# Minibinder design review: DNA polymerase III subunit chi from Roseateles

The target is DNA polymerase III subunit chi from Roseateles. Every structure and every statement about binding below is computed from a modelled interface, not measured at the bench.

Target sequence: MTEVTFYTGVPERLLYLCRLLRKAQRGGARVGVCGPEALLQRLDAKLWDFETAEFVPHGRVGGEGVDARFTPILLAETAQDLPHREMLLNVGPEMPAGFEEFQRVLEVVSQDPAQMQAGRRRYKQYEALGFAVKHHKVAA

Starting binder, the first parent sequence: QSLSEKLVKEAKKLILKFYSELMENGAANNPEEFIKKVESLVKKSGGDKKLIKLLKKFKSFIESQ

Folding the sequences together gives this model.
Amino acid sequence: MTEVTFYTGVPERLLYLCRLLRKAQRGGARVGVCGPEALLQRLDAKLWDFETAEFVPHGRVGGEGVDARFTPILLAETAQDLPHREMLLNVGPEMPAGFEEFQRVLEVVSQDPAQMQAGRRRYKQYEALGFAVKHHKVAA
Amino acid sequence: QSLSEKLVKEAKKLILKFYSELMENGAANNPEEFIKKVESLVKKSGGDKKLIKLLKKFKSFIESQ
């Protein structure tokens, strides 16, 4: 059954997303990322340059030069377009359709009040559907 | 699309190809060929600092394998 984890109180959401993906990839996980196009574009760009010494190999599903079999992090607007079924990182404001097809779902909620409110709504949606939800408060 | 943007796309494709060979085969088929392609892209870069930084990082990654 899909396991859901919320990381809350995040001060720099975009950077935290990059660090979370790097940690998951270093741990051998294959991760699909879904959400709005504008955020995917910024995340894609940041992933190439947020670290000075290491790469986080990634690409858009169907992107030029992207081999989905061997690219550990894949980005798409819609979760159902993602071939990796180990982890789903949701960066959008809504609970993604098809999330139950993934082994794990990761949710990242910043300190922005609108994001906190949308995150609480998703948290309750997962709970109402009967999924176990783990909660990690990041900021001290 | 500028020449610099085209070269950055080419560099990113090369990085993903190298990584795909590592994942599929446990090693790159010909790491020296990747280094030669990196050096070629550096020459074509026209001093673009962001592109050169990306390429130097990739060269270090290749050599660490």
């Amino acid at each position: 059954m899909t396991e859901v984890t919320f990381y809350t109180g995040v001060p720099e959401r975009l950077l935290y997303l990059c660090r979370l993906l790097r940690k998951a990839q270093r741990g051998g996980a294959r991760v699909g990322v879904c959400g709005p196009e504008a955020l995917l574009q910024r995340l894609d760009a940041k992933l190439w340059d947020f670290e000075t010494a290491e790469f986080v190999p990634h690409g858009r599903v169907g992107g030029e030069g992207v081999d989905a079999r061997f690219t550990p992090i894949l980005l798409a607007e819609t979760a159902q377009d993602l071939p990796h079924r180990e982890m789903l990182l949701n960066v959008g404001p809504e609970m993604p359709a098809g999330f139950e097809e993934f082994q794990r779902v990761l949710e990242v909620v910043s300190q922005d009040p609108a994001q906190m409110q949308a995150g609480r709504r998703r948290y309750k949606q997962y709970e109402a559907l009967g999924f176990a939800v783990k909660h990690h408060k990041v900021a001290a | 699309q500028s020449l610099s943007e085209k070269l950055v796309k080419e560099a990113k494709k090369l990085i993903l190809k190298f990584y795909s060979e590592l994942m599929e085969n446990g090693a790159a088929n010909n790491p020296e060929e990747f280094i030669k392609k990196v050096e070629s892209l550096v020459k074509k870069s026209g001093g673009d600092k962001k592109l050169i930084k990306l390429l130097k990082k990739f060269k270090s990654f290749i050599e660490s394998q």

1. K13T. If K13T were made, binding of this binder to the target would probably be untouched. Position 13 lies on the binder's first helix. In the parent sequence K13 packs against the target's E64 and G65 and forms a salt bridge with E64. T13 is shorter and uncharged, and keeps only the packing on E64. The computed result suggests that this salt bridge adds little by itself. The parent sequence stays as it was.

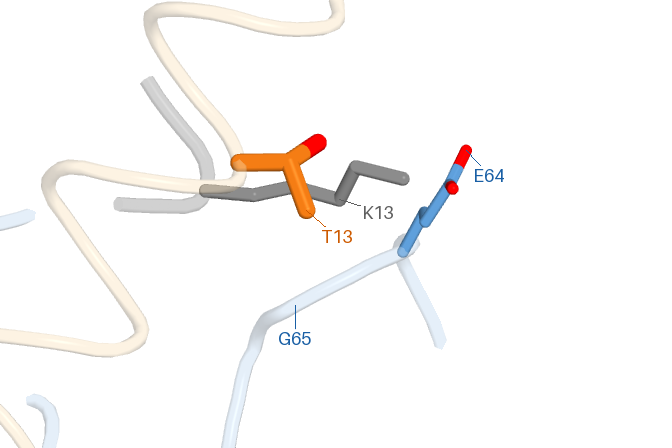
K13T on the binder, old side chain gray and new one orange, beside E64 and G65 of the target in blue. Throughout, dashed lines are the polar contacts of just the one model drawn; some don't hold up in repeat predictions, and the text doesn't count them.

2. E24Y. The model has E24Y rendering the binder neither more nor less potent at binding the target. E24 sits further along helix 1 and rests against the target's F70, and Y24 rests there too. An aromatic ring might be expected to suit a phenylalanine better than a carboxylate does, but no net gain is predicted. The parent sequence is kept.

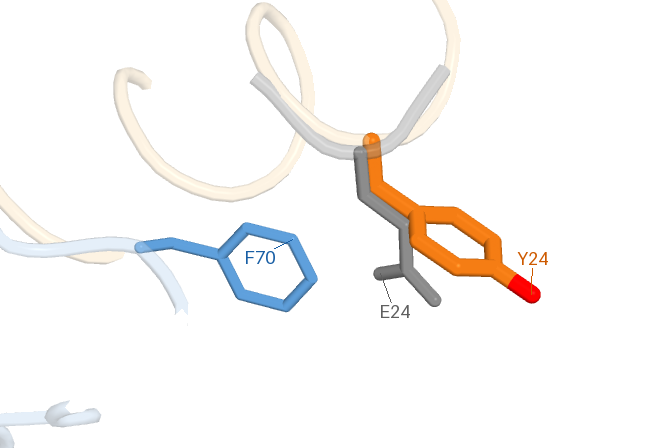
E24Y on the binder, next to F70 of the target.

3. M23E + K57H. Together these may render the binder, relative to the parent sequence, less potent at binding the target. M23, on helix 1, packs on the target's F70; E23 still touches it, but with a charged group in place of a greasy one. K57, on helix 3, hydrogen-bonds through its side chain to the backbone of E51 and E54. H57 bonds to the backbone of T52 instead and loses its packing on A53. Either replacement could be responsible, and this mutant cannot separate them. It is not carried forward.

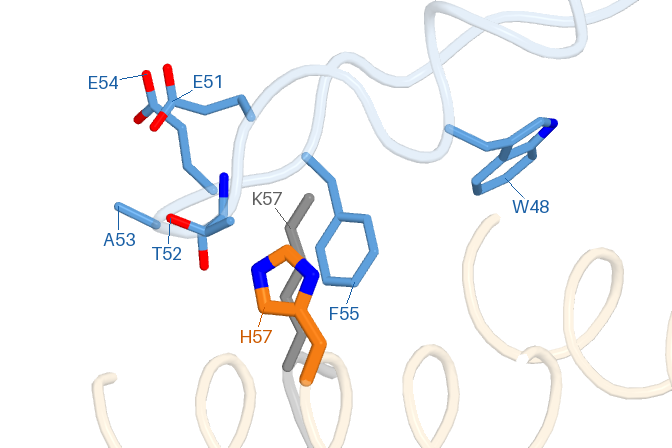
K57H on the binder, facing W48, E51, T52, A53, E54 and F55 of the target.

4. S20T. Against the parent sequence, S20T is predicted to leave the binder unchanged. S20 is a small polar residue on helix 1, packed on the target's F70. T20 adds one methyl group and keeps the same contact, so the similar prediction is in line with the similar chemistry. The parent sequence remains in place.

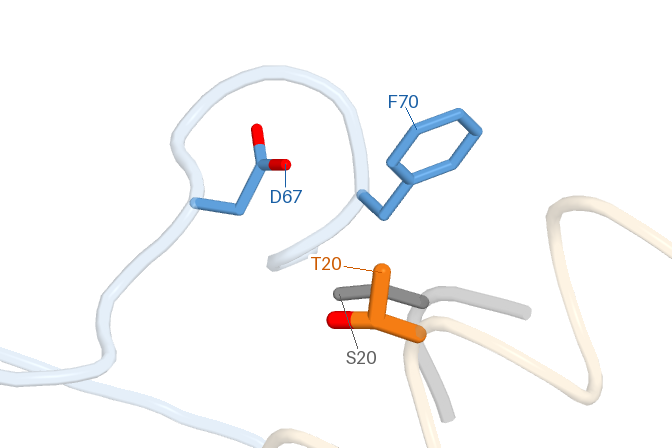
S20T on the binder, with D67 and F70 of the target.

5. K13I + L16G. This double change is predicted to hurt binding, and by a large margin. I13 still packs on the target's E64 and G65 but gives up the salt bridge with E64. L16, on the same helix, packs on W48 and P57; G16 has no side chain to do so and only grazes G65. A new salt bridge from the binder's K50 to D49 does not make up the difference. Since K13T was neutral, the lost leucine is the likelier culprit, though it was not tested alone. The mutant is dropped.

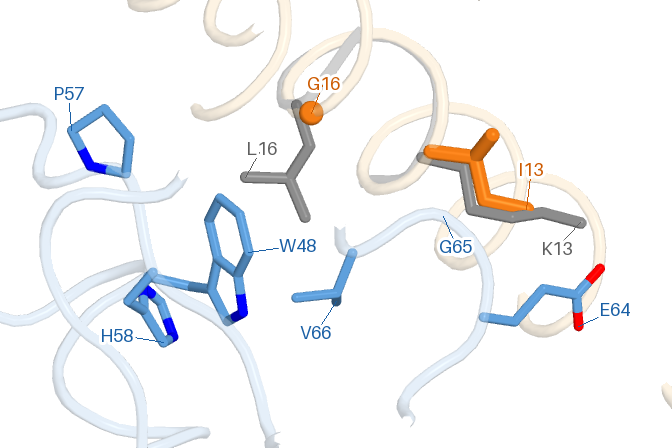
K13I and L16G on the binder, near W48, P57, H58, E64, G65 and V66 of the target.

6. S20D. Engineered into the parent sequence, the S20D mutation is predicted to tighten binding to the target. D20 keeps the packing on the target's F70 but brings a negative charge close to D67, which is also negative. That pairing would normally be unfavorable, so the contacts do not explain the gain. S20D becomes part of the new parent sequence.

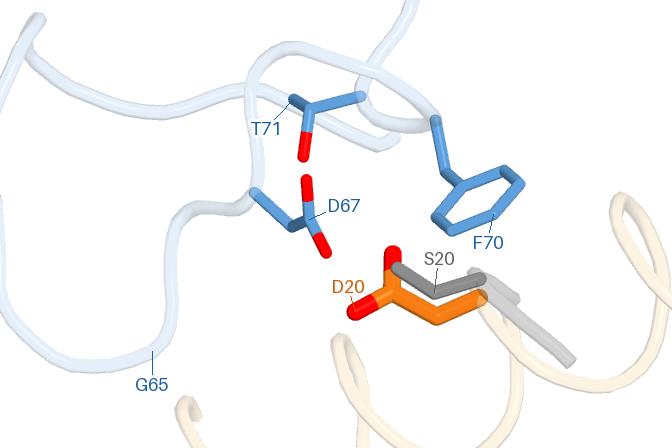
S20D on the binder, with G65, D67, F70 and T71 of the target.

7. Q1M + D20S. If this pair were made, binding of this binder to the target would probably be improved. Residue 1 is in a loop and has no steady target contact as either Q or M. D20S takes the aspartate away from D67, and S20 makes only slight contact with D67, F70 and T71. Nearby, the binder's E24 gains a salt bridge with R69 while also coming close to D67, and K57 loses its bond to the backbone of E54. These mixed changes give no clear reason for the gain. The mutant is the new parent sequence; with serine back at position 20, it differs from the starting binder only by M1.

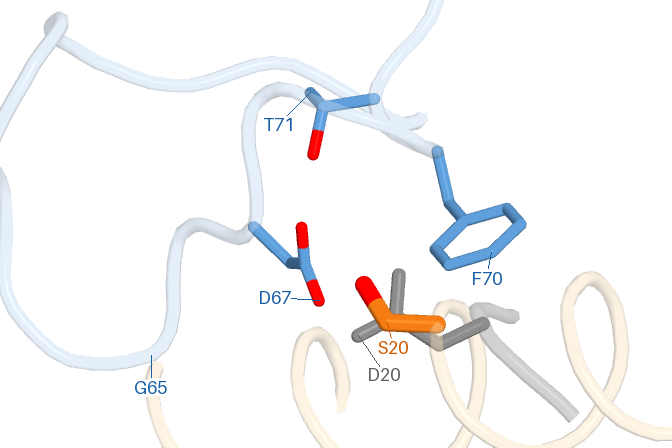
D20S on the binder, with G65, D67, F70 and T71 of the target.

8. K44E + S60V. By prediction, this pair renders the binder neither more nor less potent at binding the target. K44, on helix 2, has no steady target contact, and neither does E44. On helix 3, S60 only brushes the target's A53, and V60 does the same. The binder's K57 loses its packing on E54 and F55, yet the overall prediction holds. The parent sequence is retained.

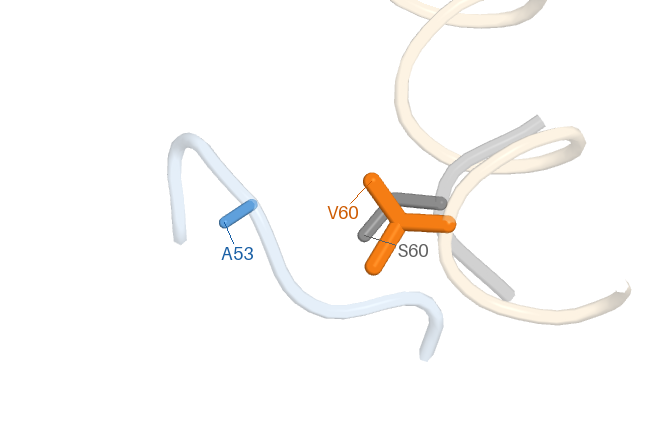
S60V on the binder, beside A53 of the target.

9. K12R + F18Y. These may render the binder, relative to the parent sequence, equally potent at binding the target. K12, on helix 1, packs on the target's W48. R12 does too, and adds a salt bridge with D49. Position 18 has no steady target contact before or after. Arginine keeps the positive charge of lysine, which may be why little changes. Neither replacement is adopted.

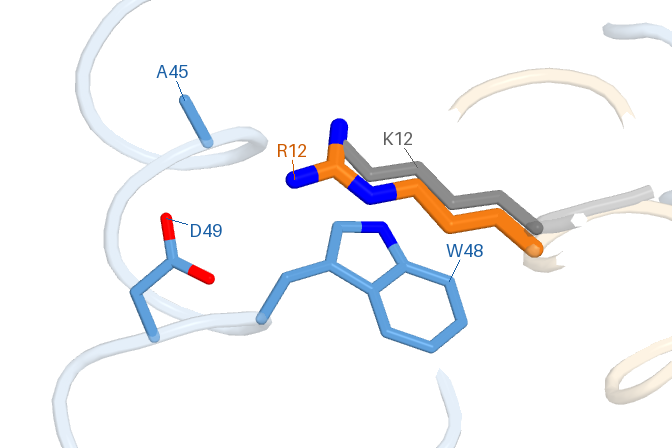
K12R on the binder, near A45, W48 and D49 of the target.

10. Y19V. Against the parent sequence, Y19V is predicted to leave a poorer binder. Y19, at the middle of the helix 1 contact surface, packs on the target's F55, P57 and P72. V19 reaches only P57. The binder's E24 also loses its salt bridge with R69, while K13 gains one with E64. The likely reason is that valine, smaller and without a ring, covers less of this greasy surface. Y19 stays.

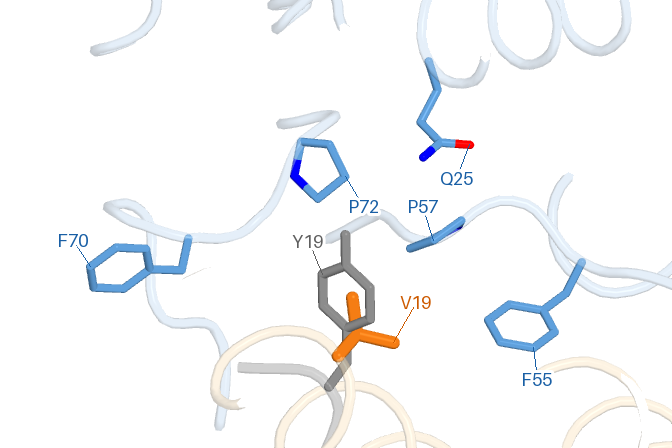
Y19V on the binder, with Q25, F55, P57, F70 and P72 of the target.

11. K12R. On its own, the K12R change is predicted to be neutral for binding. R12 packs on the target's W48 as K12 does, this time without a salt bridge to D49. I15 loses its contact with W48 and L16 its contact with F55, while K57 gains packing on T52. As in the earlier pair, swapping one positive side chain for another appears to be tolerated. The parent sequence keeps its lysine.

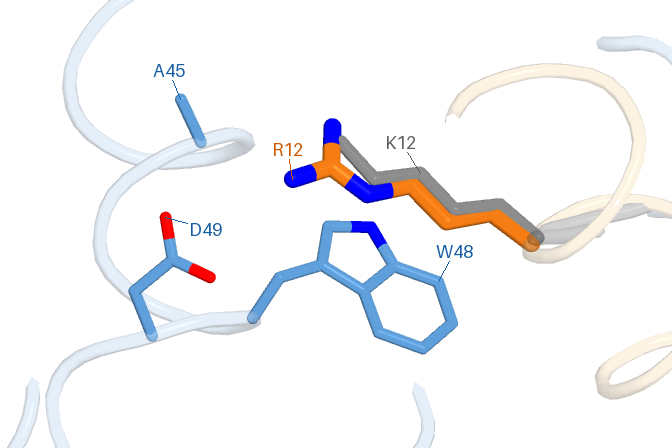
K12R alone on the binder, near A45, W48 and D49 of the target.

12. Y19F + S20N. Engineered into the parent sequence, this pair is predicted to preserve binding to the target. F19 holds the packing on F55, P57 and P72 and adds F70. N20 packs on D67 and hydrogen-bonds through its side chain to the backbone of G65. The new bond brings no predicted gain. With its ring intact, position 19 seems able to do without the tyrosine hydroxyl, although the second replacement could be masking a small effect. The parent sequence does not change.

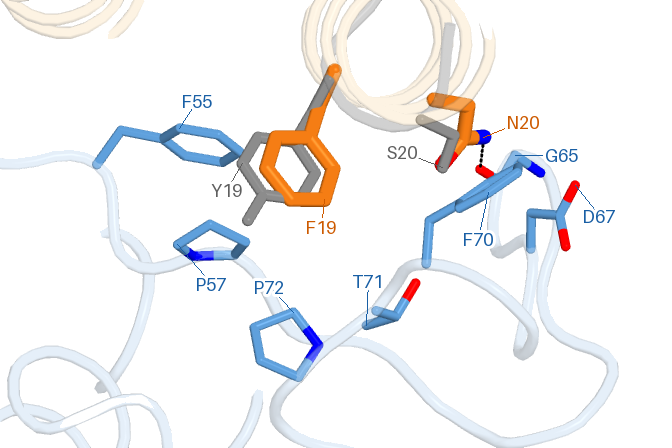
Y19F and S20N on the binder, with F55, P57, G65, D67, F70, T71 and P72 of the target.

13. K9Y + M23V. If this pair were made, binding of this binder to the target would probably be compromised. K9, early on helix 1, makes only slight contact with the target's E64, as does Y9. V23 still packs on F70, but is shorter than methionine. The binder's L16 loses W48 and F55 and picks up V66. Weaker greasy contact around helix 1 may be the cause, but the two replacements are not separated. The mutant is set aside.

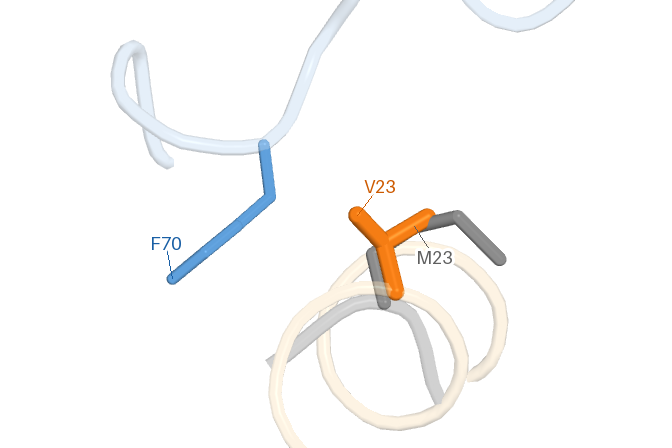
M23V on the binder, against F70 of the target.

14. K12A + K17T. The model has this pair rendering the binder less potent at binding the target. A12 still touches the target's W48, and T17 brushes G65 just as K17 does. Two positive charges are gone, however, from a binder facing a site with several acidic residues, which may account for the loss. K57 also loses its bond to the backbone of E51. Which replacement matters more is unknown. Both lysines are kept.

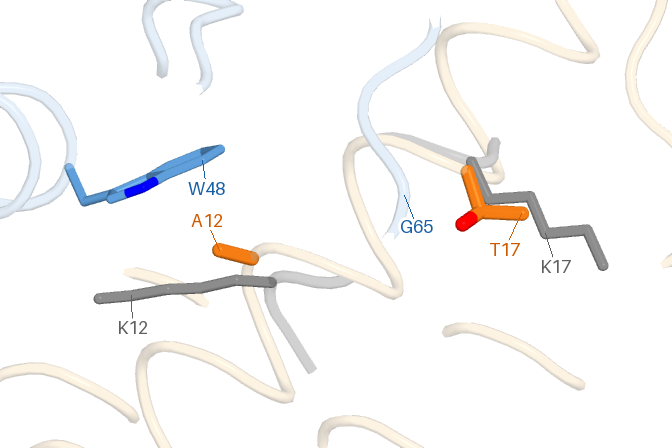
K12A and K17T on the binder, with W48 and G65 of the target.

15. K44E. Tested alone, K44E may render the binder, relative to the parent sequence, equally potent at binding the target. Neither K44 nor E44 has a steady target contact, so even a reversal of charge on this part of helix 2 appears to matter little. The parent sequence stands.

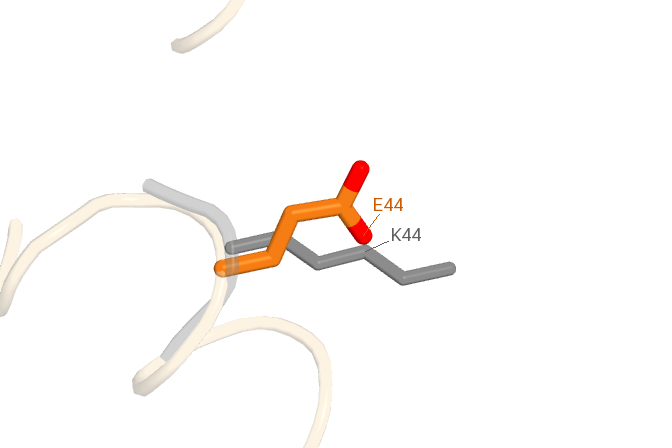
K44E on the binder, with no target residue close enough to be drawn.

16. Y19R + F61L. Against the parent sequence, this pair is predicted to leave a poorer binder. R19 keeps packing on F55 and P57 and hydrogen-bonds through its side chain to the backbone of F70, but it loses P72. On helix 3, F61 packs on F55, whereas L61 has no steady target contact. Two aromatic rings are lost from a greasy surface, a plausible reason, though their shares cannot be divided. The parent sequence is unchanged.

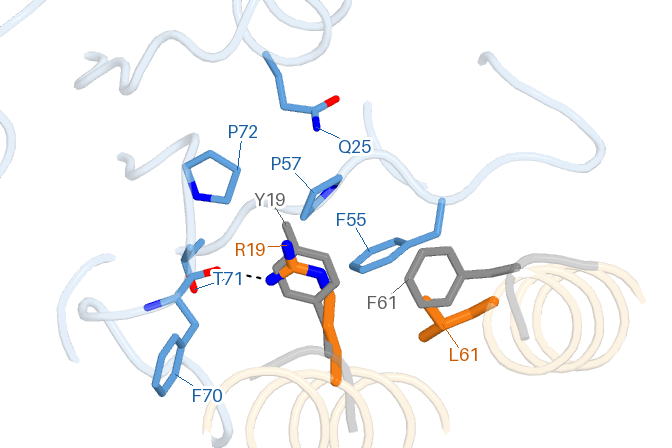
Y19R and F61L on the binder, with Q25, F55, P57, F70, T71 and P72 of the target.

The best design is therefore the mutant from the seventh trial, predicted to bind far better than the starting binder. Its only difference from the start is Q1M, and because M1 has no steady target contact, the modelled interface does not explain the size of that gain.

Final binder: MSLSEKLVKEAKKLILKFYSELMENGAANNPEEFIKKVESLVKKSGGDKKLIKLLKKFKSFIESQ

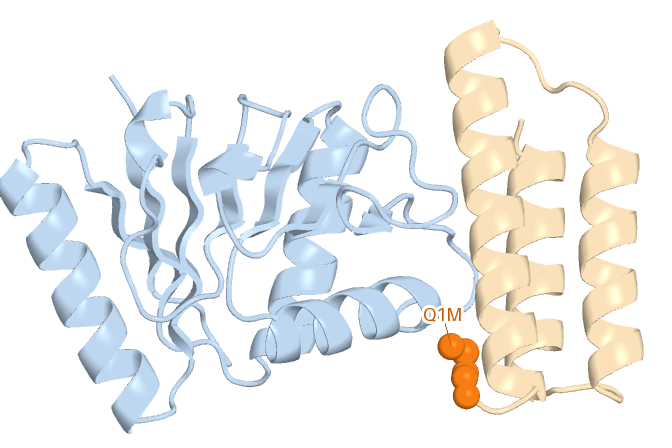
The whole final complex, target pale blue and binder pale orange, with the changed residue M1 as orange spheres.

What this target wants from a binder

The predictions favor a greasy face on helix 1, set against the target's W48, F55, P57, F70 and P72. Position 19 gives the clearest lesson: an aromatic side chain is favored, phenylalanine seems acceptable, valine is worse, and arginine is worse in a pair. Position 16 probably needs a bulky greasy residue, and glycine is best avoided. Methionine suits position 23, where glutamate and valine each appeared in a poorer pair. On helix 3, F61 is worth keeping for its packing on F55, though it was changed only alongside Y19.

Positive charge is favored at position 12, where lysine and arginine look interchangeable and alanine came with a loss. K57 is also worth keeping for its side-chain bonds to the backbone of the loop after W48, though histidine there was tested only with M23E. Position 13 is more forgiving, since threonine was neutral.

Position 20 tolerates serine and threonine, and probably asparagine; aspartate helped in the starting binder despite its closeness to D67, so charge alone is a poor guide there. Position 44 appears free to vary. The benefit of M1 deserves an independent check before anyone builds on it.